# An antibody Fv against a Geovibrio response regulator

The starting design is an antibody Fv modelled against a response regulator transcription factor from Geovibrio, possibly a single domain of it.

Target: MSCHNGNLTLRECEVLKLIAAGKTSREIAEELFISKNTVDTHRNKMLQKLNLSNSASLVTYACKSGLL

Starting design: VH: EVQLVESGGGLVQPGGSLRLSCSASGFTVRDHLMHWVRQVPGKGLVWISFTNPYVDETAYADSVRGRFIISRDNAKNTLYLEMNNLRGEDTAVYYCARQVRFNVDWGQGTLVTVSS VL: DIQLTQSPDSLAVSLGERATINCKSSQSLLDKVFGKNALNWYQQRPGQPPRLLIHWASTRASGVPDRFSGSGFGTDFTLTITSLQAEDVAIYYCQQISLYTDTFGQGTKLEIK

Here is the predicted structure of the unmutated complex.
Amino acid sequence: MSCHNGNLTLRECEVLKLIAAGKTSREIAEELFISKNTVDTHRNKMLQKLNLSNSASLVTYACKSGLL
Amino acid sequence: EVQLVESGGGLVQPGGSLRLSCSASGFTVRDHLMHWVRQVPGKGLVWISFTNPYVDETAYADSVRGRFIISRDNAKNTLYLEMNNLRGEDTAVYYCARQVRFNVDWGQGTLVTVSS
Amino acid sequence: DIQLTQSPDSLAVSLGERATINCKSSQSLLDKVFGKNALNWYQQRPGQPPRLLIHWASTRASGVPDRFSGSGFGTDFTLTITSLQAEDVAIYYCQQISLYTDTFGQGTKLEIK
Repeated sequence: MSCHNGNLTLRECEVLKLIAAGKTSREIAEELFISKNTVDTHRNKMLQKLNLSNSASLVTYACKSGLL
Repeated sequence: EVQLVESGGGLVQPGGSLRLSCSASGFTVRDHLMHWVRQVPGKGLVWISFTNPYVDETAYADSVRGRFIISRDNAKNTLYLEMNNLRGEDTAVYYCARQVRFNVDWGQGTLVTVSS
Repeated sequence: DIQLTQSPDSLAVSLGERATINCKSSQSLLDKVFGKNALNWYQQRPGQPPRLLIHWASTRASGVPDRFSGSGFGTDFTLTITSLQAEDVAIYYCQQISLYTDTFGQGTKLEIK
């Protein structure tokens, strides 16, 4: 199952993989050449789309659902 | 090449404690969703616990919650299961497992026998 | 925890015929985000670790022959094995995957009649 199969955008998938790798929002922003605020926006959109409350739940869900 | 090797099983009396180890090679334990699963010989699989990558969120089956503790040592690339207040029903072969998407890599298991 | 009950506990089926294994969940397994049910099927041959057959209730895992199929929705799920072969002798498990727990069914032993 692909991460971007209609539930998450390609950019959201990139952010998700870096969250799961233990990167901070600043580190993700540097790696993707975007602002920290933009990273936080992507994280929050994923949480909303998946009906989750925090990044730890986001990582667990992604692993168990095959996104990661 | 991915390998998981469980150790630390043995005979223990009810109420006793035991710590299982799962030495991993070919991958970094910290990066993956890791599980413990047990199986009484000739019987079904029973999921015990998992820990998620990087954030150390853990989950436990009701039957072991409060008695078992999953943990890892990233420097040794090893997953642990600390088992306390062991009961006869905990007698089983214990497997560690790595989940990557839907693929699961299993160890060969270590036998725990809880007997008076 | 979510309870999974398989039926039958064992069955014997002639080579080349169809085997049907059912799994019932105490709670709906529908993942509303993906619109799919979070249920897997595993095969465990004697002396071997479990092998994934089906994920998301109906999606065949890589390398699994077409004679294995999964179906179902919500709380009721079925694994079907057509054209049964000798290598299909095994114990079959359903497994649910929720955010904070996993559960296996008790297993169904498949034998050749």

Numbering runs sequentially along each chain, and binder residues are marked VH or VL. CDR-H2 and CDR-L3 lie along the target's helical stretch from Ala56 to Ser65, while CDR-H3 reaches its tail, Gly66 to Leu68.

Nothing is measured in a lab: both the structures and the effects of swaps are computed. Each variant is compared with the baseline, the best design so far.

## The helix end and the tail

What does isoleucine in place of VH Leu33 do? The variant scores below the baseline. This CDR-H1 leucine rests against the target's Cys63, whereas the isoleucine variant has no reliable pose. Branching nearer the backbone may fit poorly here.

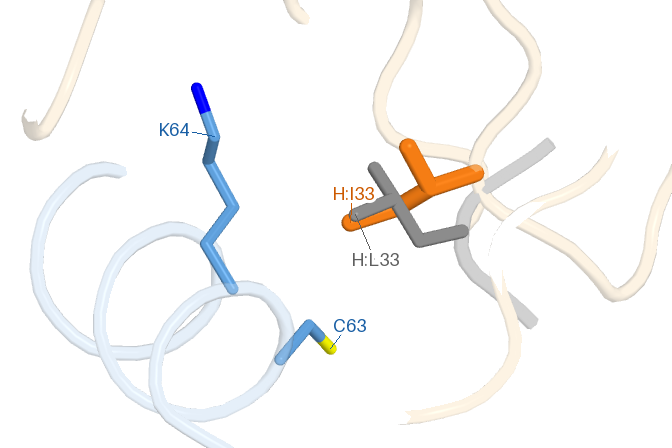
Isoleucine in place of VH Leu33 near Cys63 and Lys64, with the old side chain gray, the new one orange and target residues blue. Each close-up shows one of several predicted models, with close polar atoms joined by dashes; the discussion ignores those that don't recur across predictions.

How does tyrosine in place of VL Ser98 fare? It ranks lower. The serine's backbone, in CDR-L3, hydrogen-bonds to the target's Lys64. With tyrosine the docking is uncertain, perhaps because the ring disturbs the loop.

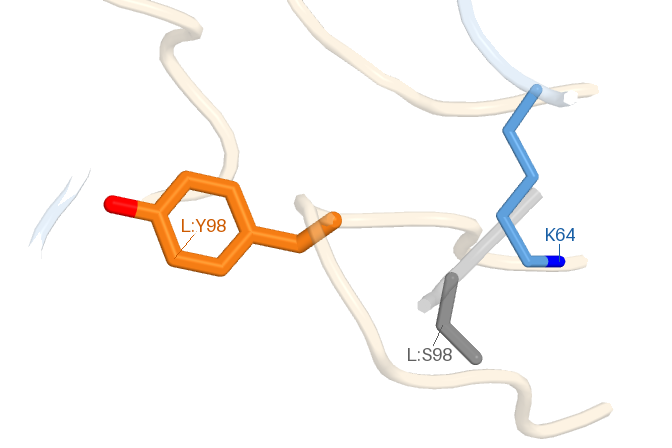
Tyrosine in place of VL Ser98, near Lys64.

What about aspartate in place of VL Val33, with isoleucine in place of VL Trp56? The pair comes out behind in the prediction. The valine in CDR-L1 touches the target's Leu50, and the tryptophan in CDR-L2 covers Ser65. A charge beside leucine could be costly, but no dependable pose emerges and neither swap is isolated.

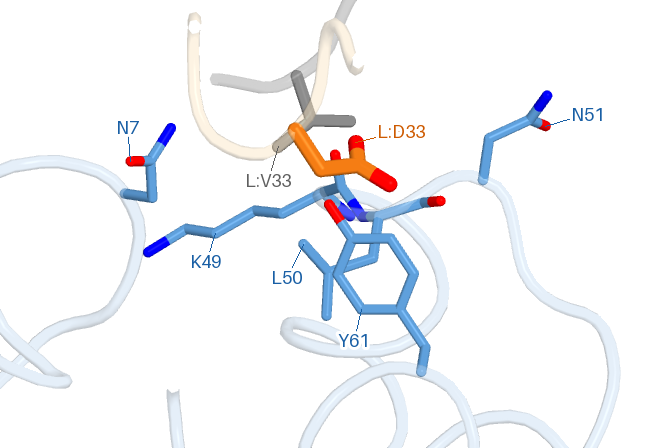
Aspartate in place of VL Val33, laid onto the earlier pose near Lys49, Leu50 and Tyr61.

What happens with arginine in place of VL Asp102? A weaker binder is expected. The CDR-L3 aspartate forms a salt bridge with the target's Lys64. Arginine would bring like charges together, which may explain why the model cannot place this variant confidently.

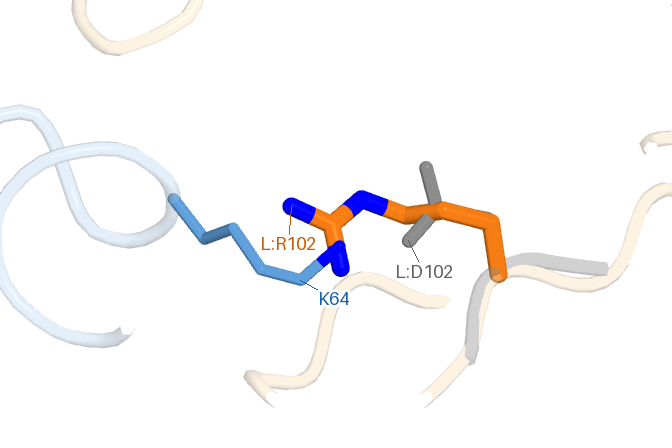
Arginine in place of VL Asp102, laid onto the earlier pose near Lys64.

How do proline in place of VH Phe50 and isoleucine in place of VH Phe102 perform together? They score below the baseline. The first ring lies against the target's Thr60 and Lys64, the second against Ser65 and Gly66. Without them the pose is unresolved, and either swap could be responsible.

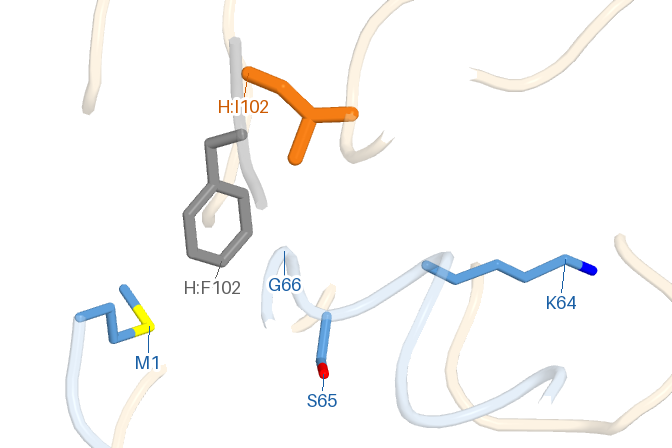
Isoleucine in place of VH Phe102, near Ser65 and Gly66.

Where does tyrosine in place of VH Arg101 rank? It ranks lower. This CDR-H3 arginine contacts the target's Met1 and hydrogen-bonds to the backbone of Gly66 and Leu68. The tyrosine variant has no convincing pose; a stiff ring may follow the tail less readily.

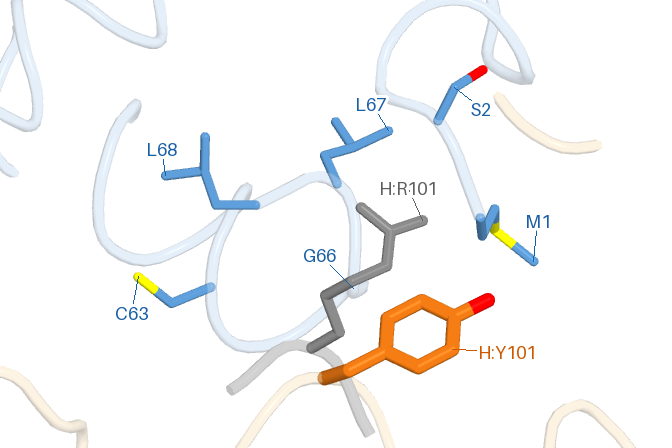
Tyrosine in place of VH Arg101, near Met1, Gly66 and Leu68.

## The helix face around Thr60 and Lys64

What is the effect of alanine in place of VH Asn52? It scores above the baseline and replaces it. The CDR-H2 asparagine hydrogen-bonds to the target's Thr60 and the backbone of Ala56, while alanine only grazes Thr60. Lost bonds do not explain a gain, though a smaller residue may let the loop settle more easily.

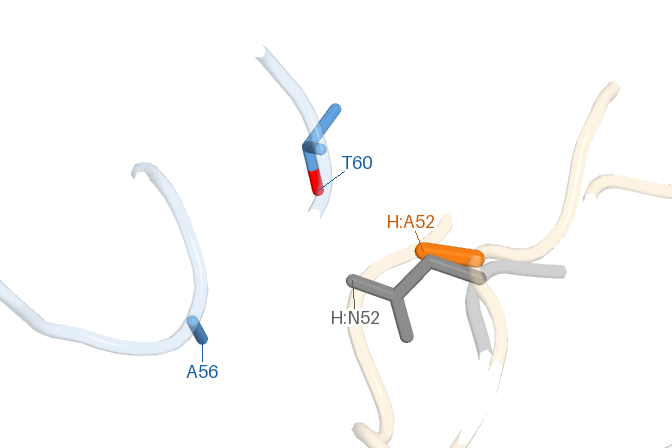
Alanine in place of VH Asn52, near Ala56 and Thr60.

With VH Ala52 carried forward, how does isoleucine in place of VL Tyr100 do? It comes out behind in the prediction. The CDR-L3 tyrosine brushes the target's Ser57 and Thr60, and isoleucine keeps no consistent contact. VH Glu57 gains a hydrogen bond to Ser57 and VL Leu99 reaches Leu52, so the contacts leave the drop largely unexplained.

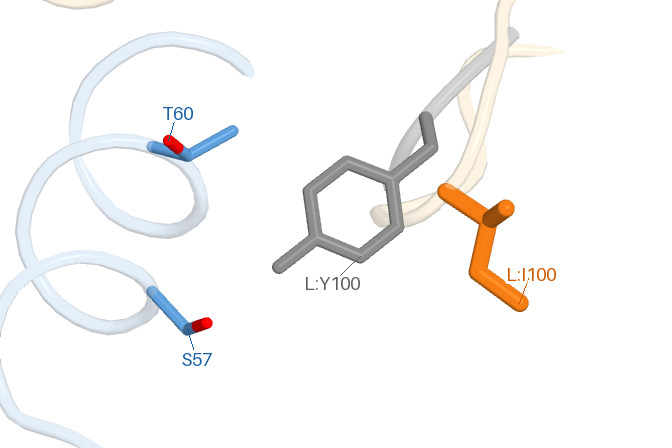
Isoleucine in place of VL Tyr100, near Ser57 and Thr60.

What follows from lysine in place of VH Phe50 plus tyrosine in place of VL Ile97? The variant ranks far lower. Both original residues press against the target's Lys64, and no trustworthy pose remains. Charge repulsion and crowding are both plausible, but cannot be separated.

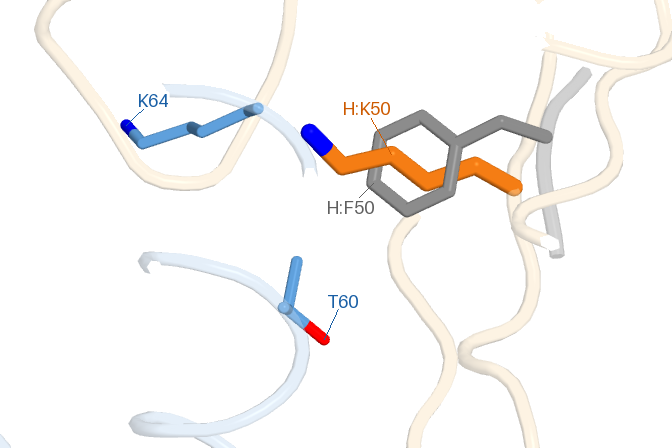
Lysine in place of VH Phe50, near Thr60 and Lys64.

How does aspartate in place of VL Ile97 compare? It is expected to be a weaker binder. Isoleucine lies against the target's Lys64; aspartate hardly reaches it and forms no salt bridge, although VH Glu57 gains a hydrogen bond to Ser57. An unpaired charge here is probably costly.

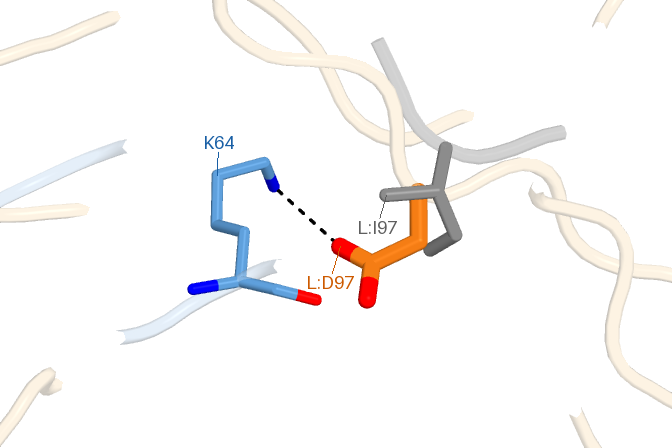
Aspartate in place of VL Ile97, near Lys64.

What does arginine in place of VH Ala52 bring? It scores far below the baseline. Alanine's light touch on the target's Thr60 gives way to an uncertain docking, suggesting little room for a long, charged side chain.

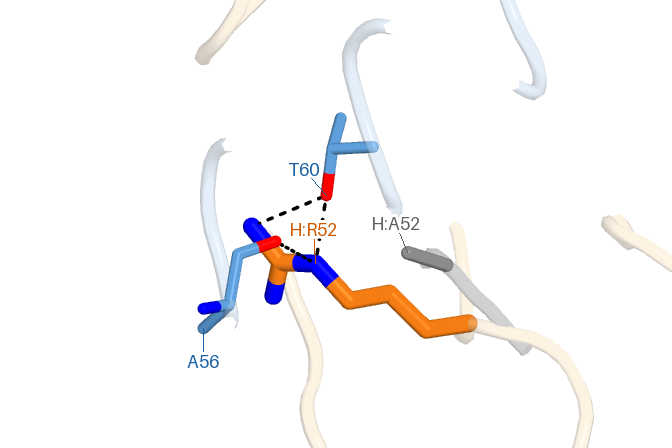
Arginine in place of VH Ala52, near Ala56 and Thr60.

## CDR-H2 and CDR-H3, from Ala20 to Leu68

How does glycine in place of VH Tyr54 fare? It comes out ahead in the prediction and becomes the baseline. Tyrosine leans on the target's Ala21 and Gly22, whereas glycine makes a backbone-to-backbone hydrogen bond with Ala20. VH Ala52 also sits more firmly on Thr60, so removing the ring probably lets CDR-H2 approach more closely.

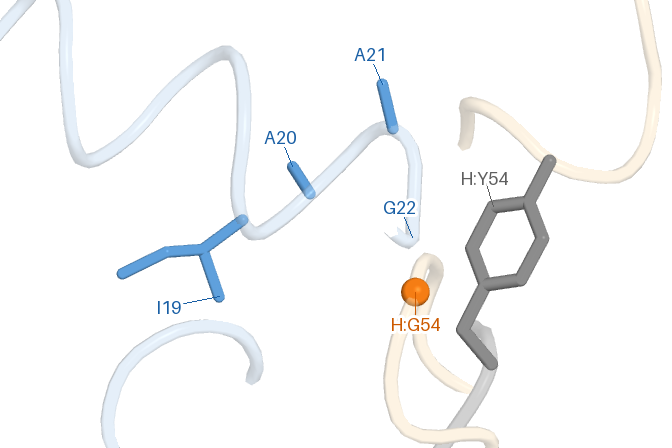
Glycine in place of VH Tyr54, near Ala20, Ala21 and Gly22.

With VH Ala52 and Gly54 retained, what about arginine in place of VH Pro53 and proline in place of VH Arg101? This variant ranks far lower. Pro53 nestles against the target's Ala20, Val59 and Cys63, and Arg101 bonds to the backbone of Gly66 and Leu68. The variant cannot be docked reliably. Arginine may suit the nonpolar patch poorly, and proline lacks a backbone NH to donate; either could matter.

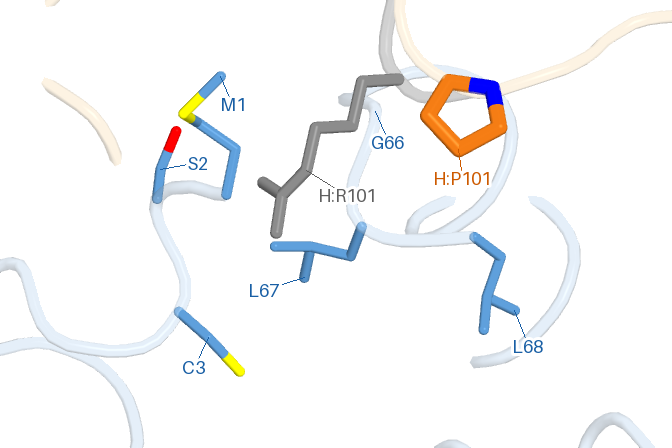
Proline in place of VH Arg101, near Gly66, Leu67 and Leu68.

What comes of isoleucine in place of VH Ala52 alongside tryptophan in place of VH Val100? A much weaker binder is expected. Isoleucine extends from the target's Thr60 to Val59, and tryptophan turns a faint contact with Leu68 into close packing. However, VH Glu57 loses its hydrogen bond to Thr60, and VH Arg101 nears the like-charged Lys17. The combined bulk may shift the fit.

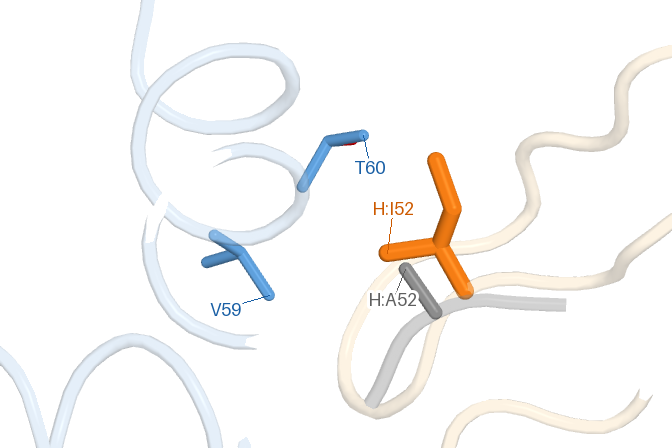
Isoleucine in place of VH Ala52, near Val59 and Thr60.

## CDR-L3 and the surrounding loops

Where does threonine in place of VL Ile97 land? It ranks about level with the baseline, which stays. Like aspartate, threonine only skims the target's Lys64, but it is neutral and branched like isoleucine. Charge or shape therefore seems to matter more here than close packing.

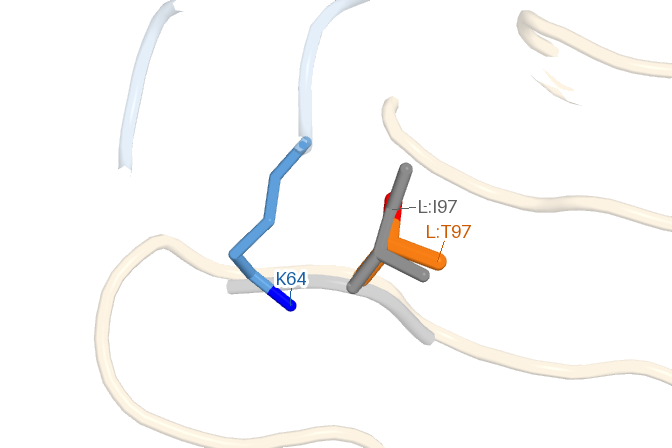
Threonine in place of VL Ile97, near Lys64.

What does isoleucine in place of VL Leu99 change? The variant scores below the baseline. Leucine spans the target's Ser57, Thr60 and Tyr61, while isoleucine misses Ser57. Despite new contacts from VH Leu33 to Lys64 and VL Trp56 to Ser65, leucine's shape appears to suit this surface better.

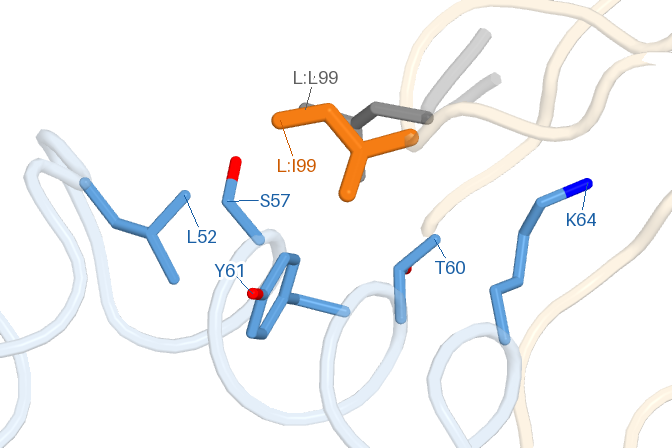
Isoleucine in place of VL Leu99, near Ser57, Thr60 and Tyr61.

How does glutamine in place of VH Arg30 do? The prediction is essentially unchanged, and the swap is not kept. This CDR-H1 arginine grazes the target's Ala21 and Gly22, and glutamine grazes Ala20 and Ala21, as befits a peripheral position.

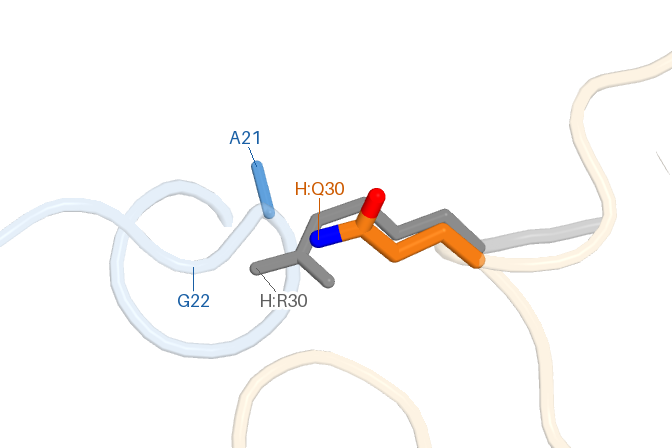
Glutamine in place of VH Arg30, near Ala21 and Gly22.

What about histidine in place of VH Phe102, together with serine in place of VL Trp56? The pair ranks higher and becomes the baseline. Histidine keeps phenylalanine's contact with the target's Gly66 and hydrogen-bonds to the backbone of Ser65, while serine gives up tryptophan's contact with Ser65. VL Val33 gains a backbone hydrogen bond to Asn7, VL Tyr100 settles on Thr60, and VH Leu33 reaches Lys64. A polar ring may suit this helix end, but neither swap can be credited alone.

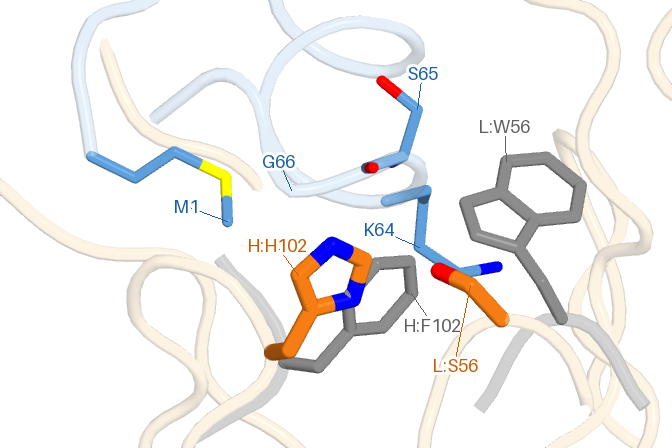
Histidine in place of VH Phe102 and serine in place of VL Trp56, near Ser65 and Gly66.

## What the target wants

The best design carries VH Ala52, Gly54 and His102, plus VL Ser56. It ranks far above the start, with a moderately confident predicted interface.

Final design: VH: EVQLVESGGGLVQPGGSLRLSCSASGFTVRDHLMHWVRQVPGKGLVWISFTAPGVDETAYADSVRGRFIISRDNAKNTLYLEMNNLRGEDTAVYYCARQVRHNVDWGQGTLVTVSS VL: DIQLTQSPDSLAVSLGERATINCKSSQSLLDKVFGKNALNWYQQRPGQPPRLLIHSASTRASGVPDRFSGSGFGTDFTLTITSLQAEDVAIYYCQQISLYTDTFGQGTKLEIK

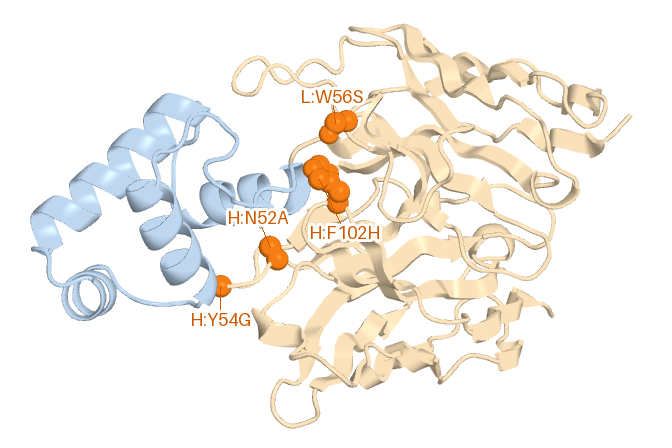
The final complex, with the target pale blue, the binder pale orange and side chains that differ from the start as orange spheres.

The predictions favor nonpolar cover along the target's helix: VH Leu33, Phe50 and Pro53 over Val59, Thr60, Cys63 and Lys64, and VL Leu99 against Thr60 and Tyr61. Lys64 is best met by acidic VL Asp102, the CDR-L3 backbone and a neutral, branched residue at VL 97. They also favor small residues at VH 52 and 54, serine at VL 98, tyrosine at VL 100 and arginine at VH 101 along the tail. Histidine at VH 102 is supported only together with serine at VL 56.

The predictions disfavor positive charge facing Lys64, aspartate at VL 97, bulk at VH 52, and isoleucine in place of either VH Leu33 or VL Leu99.